Tuning a nanobody against an Aeromicrobium DUF4232 protein

The surface this nanobody covers is a patch of strands and loops on a DUF4232 domain-containing protein from Aeromicrobium. It offers several prolines, an alanine-rich loop and a scattering of charged side chains. None of these binders has been made or tested: structures and binding outcomes alike are computed.

Target sequence: MKTLPLVVAGALLLLTAGCSSHDASDPSVGSGRPSPTSTAPSSTTAPSTTGSSASATPTPTSSPSTSSAPTCTTADLRVTVRPDPNGAAAGSTFDDVLLRNTGGTTCLMTGWPGVSFVTGSQGRQVGAPAARQGTPAVVSLAPGASAEALLQVAEAGNFAPCTTTPVRGLRVYPPNQRDAVFVPLPTKACAQTSAQQLTVRPVVLRG

Starting nanobody: DVQLVESGGGLVQPGGSLRLSCAASESIFDIRYLAWYRQGPGEQRELVAVIPSDGSAYYADSVKGRFTISRDNAKNMVYLLMSNLRPEDTAVYYCNRYFGGPWGQGTQVTVSS

Here is the predicted structure of the unmutated complex.
């Protein structure tokens, strides 16, 4: 008695879905990080009981708010890339994308840098842009402080097809910025956007 | 598949200097990272220095300020200039790509007081 074989026939749908190309080809989702926590604000209990002797409306706490700090912009950031000394896995290496606040004031940063291989500072993108992984948090960068994002770089030999193409380095968009920085780093990249060579994690504060 | 061959090792007194060479079988211009590693007796192989294709250099703390890695893309060579050598620097030194590949024979460096 094997009713399981009929349920396994549903795997036919997975072959046509192209689910892998679904997420791999289009990392656009990372720009919108709807926190799933938006649903249940602190469940309110407002029994409109009269007779509260204290009208303690929860006034905004006077704790120092950093919500007034501006977003870090490309013009106020120095972007560099260096090898992560502890970052090797079979078939991949890890780089640190460093973003240093070179401005005079504290700024806020959250999310992922955009990262792509490019043929030069004015060159074309080669292959897929970095896919986003992990859960972002807000980073506050004082002047001179740095954020870092971990960049995983898969070896081109892990992919088929892969037409290896010379590139001159990386194009890096700081999180939520439209202006990029070119980071010279000659290498070879897979030309096919189906080869997801690059994966990036969210920025975190670095010492 | 690039082949990397180490040379230039030898016996040296403490405080001395030595330059190691790594000859590549093909162009290294767009090899993103090249590195020197070392393995002392009974020890695990450890990273010594990394040189990206942009020419900036990174060093293990134990050698920083004493060793200099460089690359000559025109000659397909990587170098490790070691100065102020210490007995603790005694090891077989290997040149490789940062994420691995076949290891060469290495070159022995012996610092003996």
């Amino acid at each position: 008695m094997k009713t399981l074989p009929l349920v396994v026939a549903g795997a036919l749908l997975l072959l046509t879905a192209g689910c892998s190309s679904h997420d791999a080809s289009d990392p656009s989702v990372g720009s919108g990080r709807p926190s799933p926590t938006s649903t249940a604000p602190s469940s309110t209990t407002a029994p409109s009981t009269t007779g509260s002797s204290a009208s303690a409306t929860p006034t905004p706490t006077s704790s120092p708010s950093t919500s007034s700090a501006p977003t870090c912009t490309t013009a106020d950031l120095r972007v560099t890339v260096r090898p992560d000394p502890n970052g090797a896995a079979a078939g991949s290496t890890f780089d640190d994308v460093l973003l240093r606040n070179t401005g005079g004031t504290t700024c806020l940063m959250t999310g992922w840098p955009g990262v792509s291989f490019v043929t030069g500072s004015q060159g074309r993108q080669v292959g897929a842009p970095a896919a986003r992984q992990g859960t972002p948090a807000v980073v506050s960068l004082a002047p001179g402080a740095s954020a870092e994002a971990l960049l995983q770089v898969a070896e081109a030999g892990n992919f088929a097809p892969c037409t290896t193409t010379p590139v001159r380095g990386l194009r890096v968009y700081p999180p939520n910025q439209r202006d990029a920085v070119f980071v010279p780093l000659p290498t070879k990249a897979c030309a096919q956007t189906s080869a997801q060579q690059l994966t990036v994690r969210p920025v975190v504060l670095r010492g | 598949d690039v082949q990397l061959v180490e040379s230039g090792g030898g016996l040296v007194q403490p405080g001395g200097s030595l330059r190691l060479s790594c000859a590549a079988s093909e162009s290294i211009f767009d090899i993103r990272y090249l590195a020197w590693y070392r393995q002392g007796p009974g020890e695990q192989r450890e990273l010594v220095a990394v040189i990206p294709s942009d020419g900036s250099a990174y060093y293990a703390d134990s050698v920083k300020g004493r060793f200099t890695i460089s690359r000559d893309n025109a000659k397909n060579m990587v170098y490790l200039l070691m100065s102020n050598l210490r007995p603790e620097d005694t090891a077989v030194y290997y040149c490789n790509r940062y994420f691995g590949g076949p290891w060469g024979q290495g070159t022995q460096v012996t610092v003996s007081s």

Numbering runs sequentially along each chain, with no antibody scheme. In the starting model, the binder's CDR1 loop brings R32 and Y33 to target D95. CDR2 sets S53 against target P186 and Y58 against target R82 and P83, while CDR3 contributes Y98 and F99. Each variant is built on the best design so far, called the baseline, and compared with it.

1. Problem: Does D30P+Y33R+Y58V raise, lower or preserve binding? Solution: It lowers predicted binding sharply. In the baseline, binder D30 rests against target P186, T187 and K188, Y33 hydrogen-bonds to target D95, and both tyrosines touch target P83. The variant has no reliable pose, so its contacts are unknown. Removing the aromatic rings or constraining CDR1 with proline could each hurt, and the blame cannot be divided.

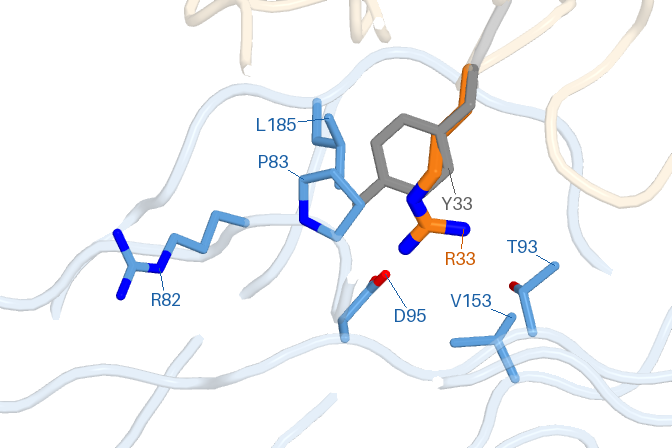
Y33R laid onto the baseline pose near target P83, D95 and L185, with the old side chain gray, the new one orange and target residues blue. Throughout, dashed lines are the polar contacts of just the one model drawn; the description keeps to bonds found in a majority of the models.

2. Problem: Imagine a binder that differs from the baseline only by D30L+F99I. How would its affinity compare? Solution: Its predicted affinity is higher. Binder L30 keeps the aspartate's contacts with target P186, T187 and K188, reaches P166 as well, and makes a backbone hydrogen bond to T187. Binder I99 still touches target E155 but loses the phenylalanine's contact with T93. Leucine plausibly suits the nonpolar proline rings better than a charge does, though neither mutation is tested alone. Both join the baseline.

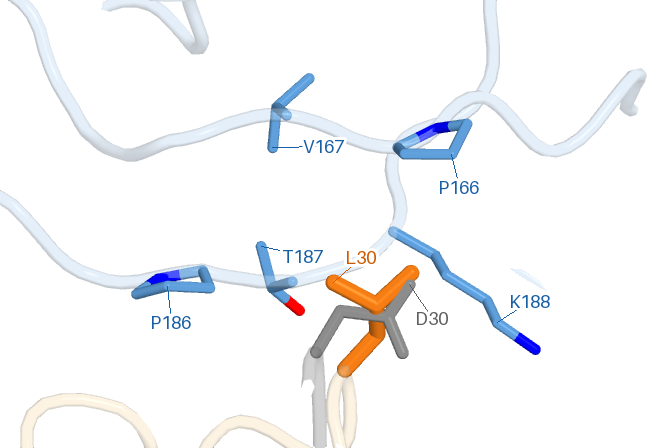
D30L beside target P166, P186, T187 and K188.

3. Problem: Will the target be bound less tightly after S53V? Solution: Yes, far less tightly, by prediction. Binder S53 lies against target P186 and hydrogen-bonds to its backbone, whereas valine has no hydroxyl and only grazes that proline. Binder L30 also loses its P186 contact and its bond to target T187. New contacts, from binder L47 to target P85 and binder I99 to target S92, apparently fail to compensate. Serine stays.

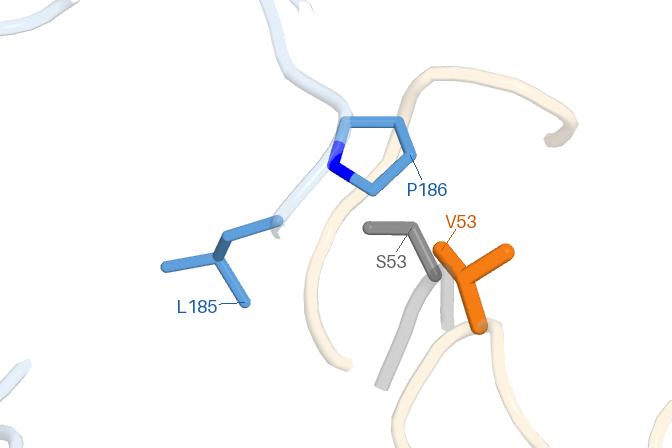
S53V next to target L185 and P186.

4. Problem: Is binding worse or better with S53G? Solution: It is predicted to be worse. Glycine gives up the bond to the backbone of target P186 and makes no lasting contact of its own. The pose shifts, and binder L30 loses its backbone bond to target T187. Since glycine adds no bulk, this suggests that the serine hydroxyl is valuable in itself.

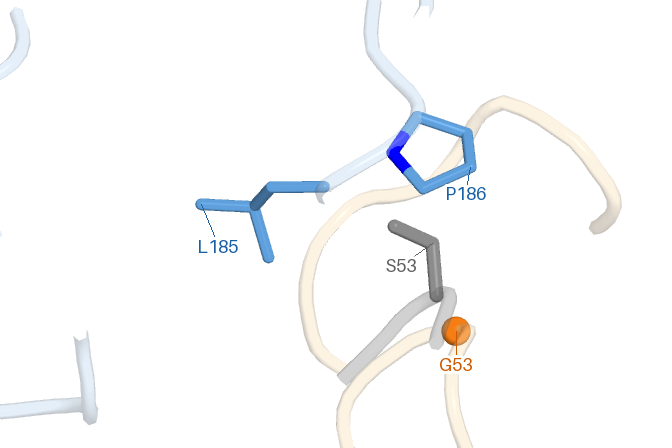
S53G with target L185 and P186.

5. Problem: Does L30G+P52V+I99F strengthen, weaken or preserve binding? Solution: It greatly weakens modelled binding. Binder G30 retains the backbone bond to target T187 but loses all of leucine's packing. Binder V52, like the proline before it, hardly reaches the target. The pose shifts, and the restored F99 lies against target G87 and A88, where I99 touched E155. The missing leucine is a likely cost, although the other mutations may contribute.

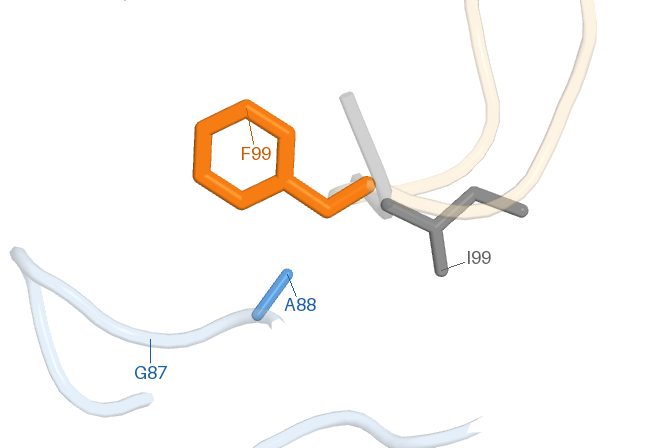
I99F near target G87 and A88, with the old binder laid onto the new pose.

6. Problem: Suppose the baseline acquires only R32K+D54L+G100D. How would its affinity compare? Solution: The computed affinity is higher. Binder K32 keeps arginine's hydrogen bond to target T93 and salt bridge with D95, while losing contact with V153. Binder L54 settles against target P186, which the aspartate only brushed. Binder D100 lies against target A88 and A89 and forms a backbone-to-backbone hydrogen bond with A89, where glycine had no stable contact. The gain may come from extending the interface while preserving the charge pair, but no single mutation can claim it. All three are carried forward.

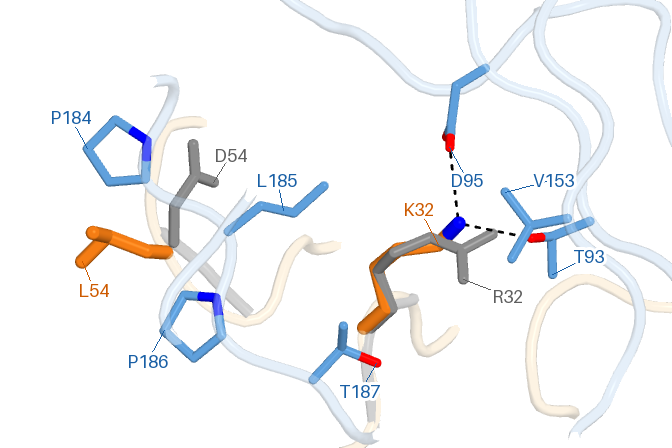
R32K and D54L among target T93, D95, V153, L185 and P186.

7. Problem: Will the target be held less tightly after L30G+K32R? Solution: Yes, the prediction is much weaker binding. Binder R32 makes the same polar contacts as lysine and regains target V153. Binder G30 keeps its backbone bond but sheds the packing against target P166, P186, T187 and K188. Arginine sat comfortably in earlier baselines, so the lost leucine side chain is the likelier cause.

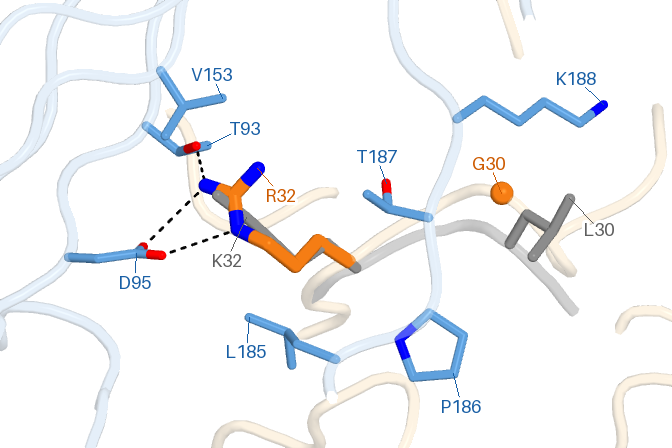
K32R and L30G with target T93, D95, V153, P186, T187 and K188.

8. Problem: Is binding worse or better with P52S+Y58M? Solution: Neither, as predicted binding is about the same. Binder S52 only skims target L185, as proline did, and binder M58 takes over tyrosine's contacts with target R82 and P83. A flexible nonpolar chain seems able to stand in for the ring, at least in this pairing. Neither mutation is kept.

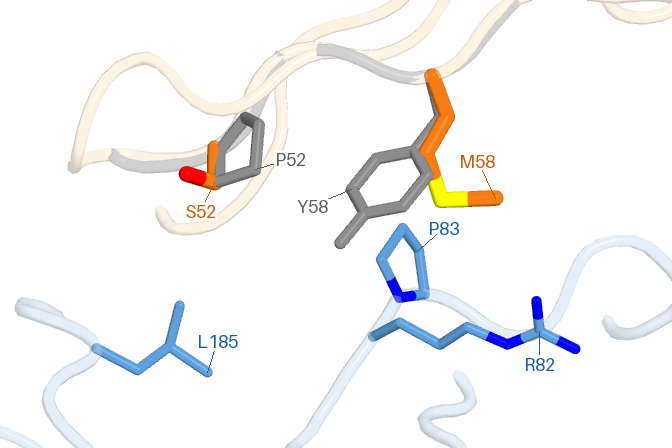
Y58M and P52S near target R82, P83 and L185, with the old binder laid onto the new pose.

9. Problem: Does S53D raise, lower or preserve binding? Solution: It lowers predicted binding by a wide margin. No trustworthy pose emerges to replace the one in which binder S53 bonds to the backbone of target P186. A proline backbone offers a carbonyl oxygen, which needs a hydrogen-bond donor. Charged aspartate cannot donate, and would probably be repelled by that oxygen.

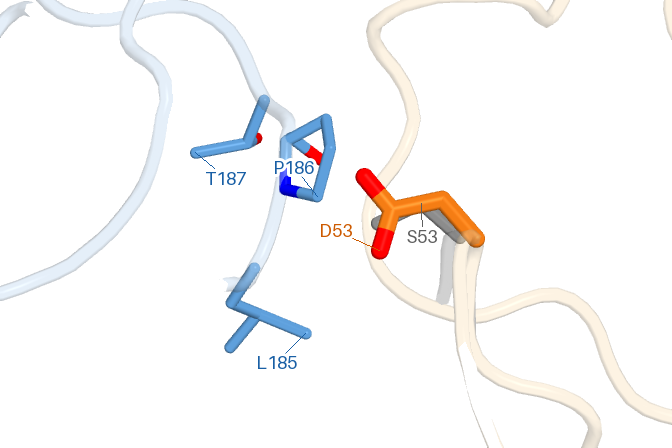
S53D laid onto the baseline pose beside target L185, P186 and T187.

10. Problem: Picture the baseline with Y33H as its only change. How would its affinity compare? Solution: The expected affinity is far lower. Binder Y33 lies against target P83 and D95 and hydrogen-bonds to D95, while the histidine variant cannot be placed with confidence. Histidine is also aromatic and can donate a hydrogen bond, but it is shorter and may not span the distance to the aspartate.

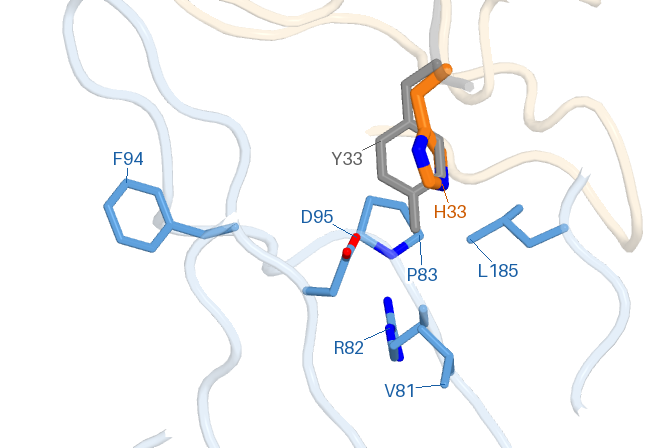
Y33H laid onto the baseline pose near target P83, F94, D95 and L185.

11. Problem: Will the target be bound less tightly after Y33F? Solution: Yes, far less tightly in the prediction. Phenylalanine retains the ring that meets target P83 and lacks only the hydroxyl that bonds to target D95, yet the model finds no dependable pose. Together with the histidine result, this suggests that binder position 33 needs a donor held at tyrosine's full reach.

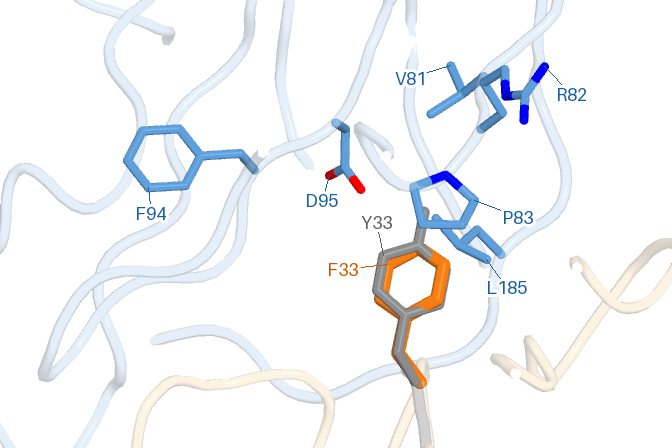
Y33F laid onto the baseline pose near target P83, F94, D95 and L185.

12. Problem: Is binding worse or better with S53G, now that the baseline carries K32, L54 and D100? Solution: It is again predicted to be worse. Binder G53 has no persistent contact with the target, so serine's packing and hydrogen bond at target P186 are gone. Having binder L54 against the same proline does not appear to make the serine dispensable.

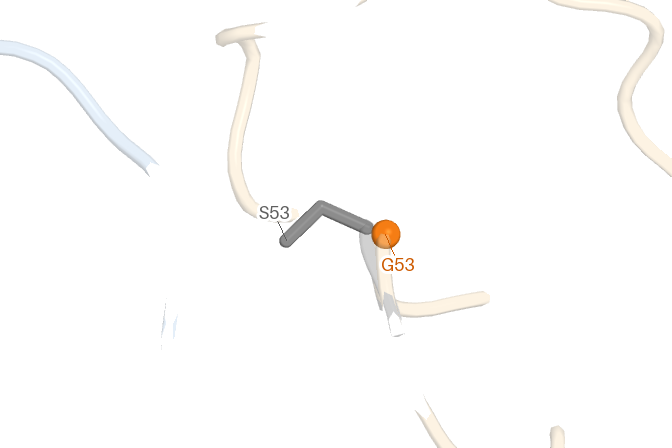
S53G with the old binder laid onto the new pose and no target residue close enough to draw.

13. Problem: Does K32H+Y58D+Y98H raise, lower or preserve binding? Solution: It lowers computed binding steeply. In the baseline, binder K32 pairs with target D95, Y58 covers target R82 and P83, and Y98 touches target P83 and bonds to the backbone of D84. The variant's placement is too uncertain to read contacts from. A short, mostly neutral histidine at 32 would probably forfeit the salt bridge, and aspartate at 58 offers little nonpolar surface, but the individual effects are not separated here.

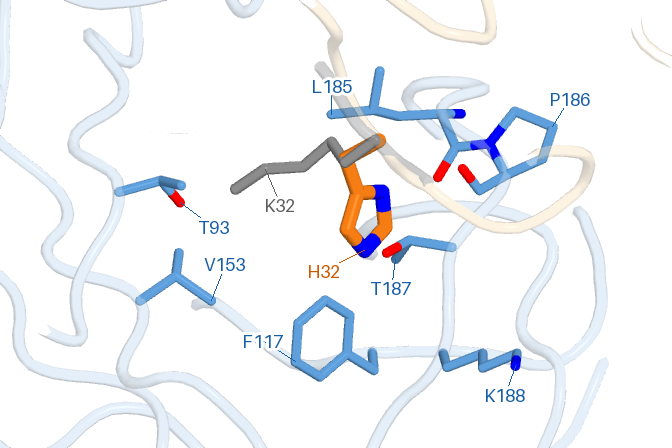
K32H laid onto the baseline pose among target T93, V153, L185 and T187.

14. Problem: Imagine changing the baseline only by K32W+Y33F+Y58L. How would its affinity compare? Solution: Its predicted affinity is much lower. The binder loses both the charge and the hydroxyl that engage target D95, and no credible pose remains. Y33F alone is already very damaging in the model, so this says little about tryptophan at 32, or about leucine replacing Y58 against target R82 and P83.

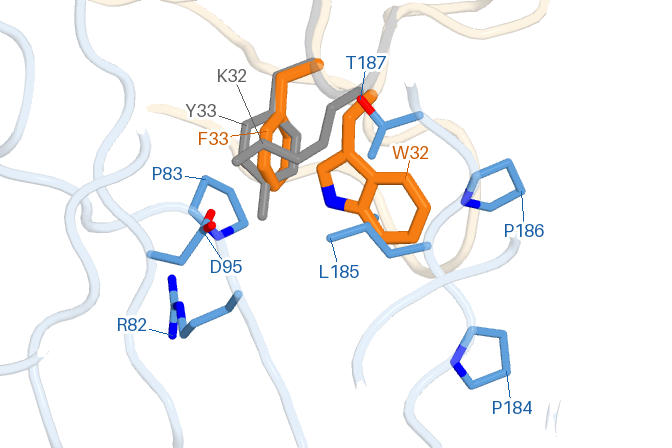
Y33F and K32W laid onto the baseline pose near target P83, D95, L185 and T187.

15. Problem: Will the target be held less tightly after S53L? Solution: Yes, modelled binding is far weaker. Leucine cannot reproduce the hydrogen bond from binder S53 to the backbone of target P186, and the variant has no well-defined pose. Valine, aspartate and leucine all cost more than glycine, which suggests that losing the bond hurts and that forcing a larger group into its place hurts further.

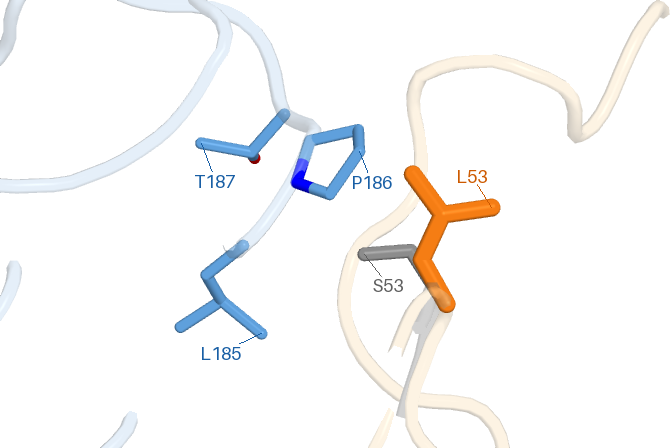
S53L laid onto the baseline pose beside target L185, P186 and T187.

16. Problem: Is binding worse or better with P52M? Solution: It is predicted to be better. Binder P52 only brushes target L185, whereas methionine reaches target R82 and P83. Binder K32 also gains packing against target T93. Valine and serine at 52, each tried alongside other mutations, scarcely touched the target, so methionine's length probably lets it reach the proline ring and the arginine's nonpolar stem. M52 enters the baseline.

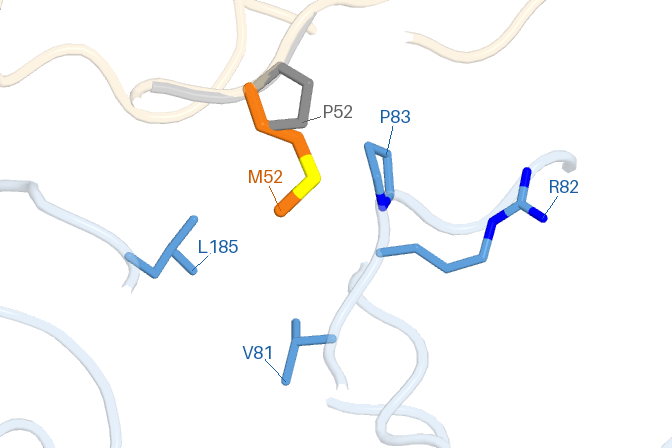
P52M near target V81, R82, P83 and L185, with the old binder laid onto the new pose.

17. Problem: Does Y98H alone raise, lower or preserve binding? Solution: It raises predicted binding. Binder H98 keeps the hydrogen bond to the backbone of target D84 but gives up tyrosine's packing against P83, while binder I99 gains contact with target T93. The smaller ring may let CDR3 settle differently, though the contacts do not clearly explain the gain. H98 is kept, and its showing here suggests that its companions caused the loss in variant 13.

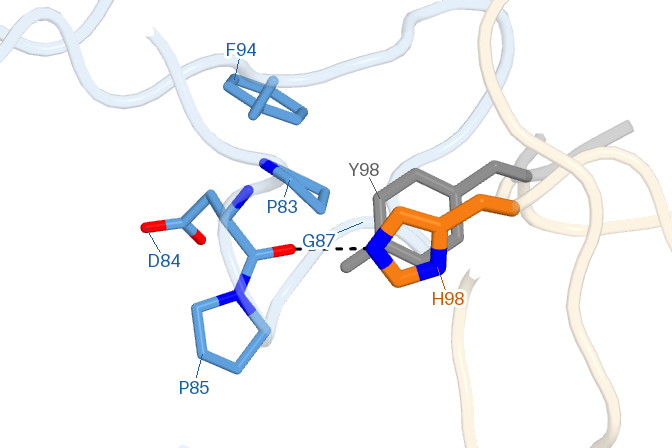
Y98H beside target P83, D84, P85, G87 and F94.

The best design overall is variant 17, which carries D30L+R32K+P52M+D54L+Y98H+F99I+G100D. It is predicted to bind far better than the starting nanobody, and its interface is modelled with confidence.

Final nanobody: DVQLVESGGGLVQPGGSLRLSCAASESIFLIKYLAWYRQGPGEQRELVAVIMSLGSAYYADSVKGRFTISRDNAKNMVYLLMSNLRPEDTAVYYCNRHIDGPWGQGTQVTVSS

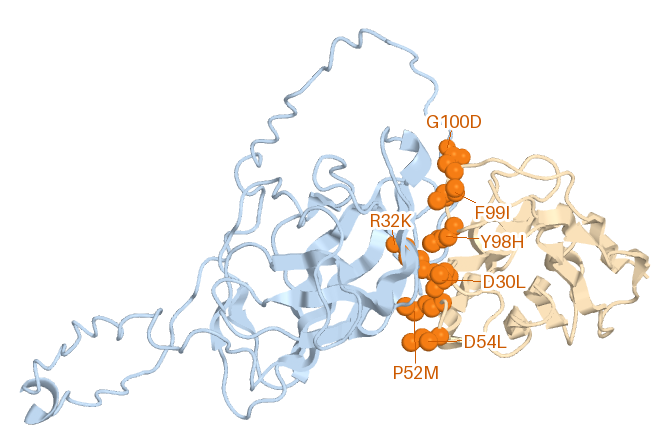
The whole final complex, with the target pale blue, the binder pale orange and side chains that differ from the start as orange spheres.

What does this target want from a binder? The predictions favor a few precise polar contacts with nonpolar packing around them. Target D95 is best met by tyrosine at binder position 33 and a positive side chain at 32, where lysine and arginine both form the salt bridge. The backbone of target P186 is best met by serine at binder position 53, a small hydrogen-bond donor.

Around these anchors, the favored designs place leucine at binder positions 30 and 54 against target prolines, although both arrived with other mutations. Target R82 and P83 suit methionine at binder position 52 and tyrosine, or apparently methionine, at 58. In CDR3, the predictions prefer histidine to tyrosine at 98 for meeting the backbone of target D84. The final model also has binder I99 against target T93, binder D100 along target A88 and A89, and the unchanged binder R97 in a salt bridge with target E155.

The predictions argue against replacing binder Y33, even with a similar ring, and against either shrinking or enlarging S53. Glycine at 30 and loss of the positive charge at 32 also look best avoided, though that evidence comes only from combined mutations.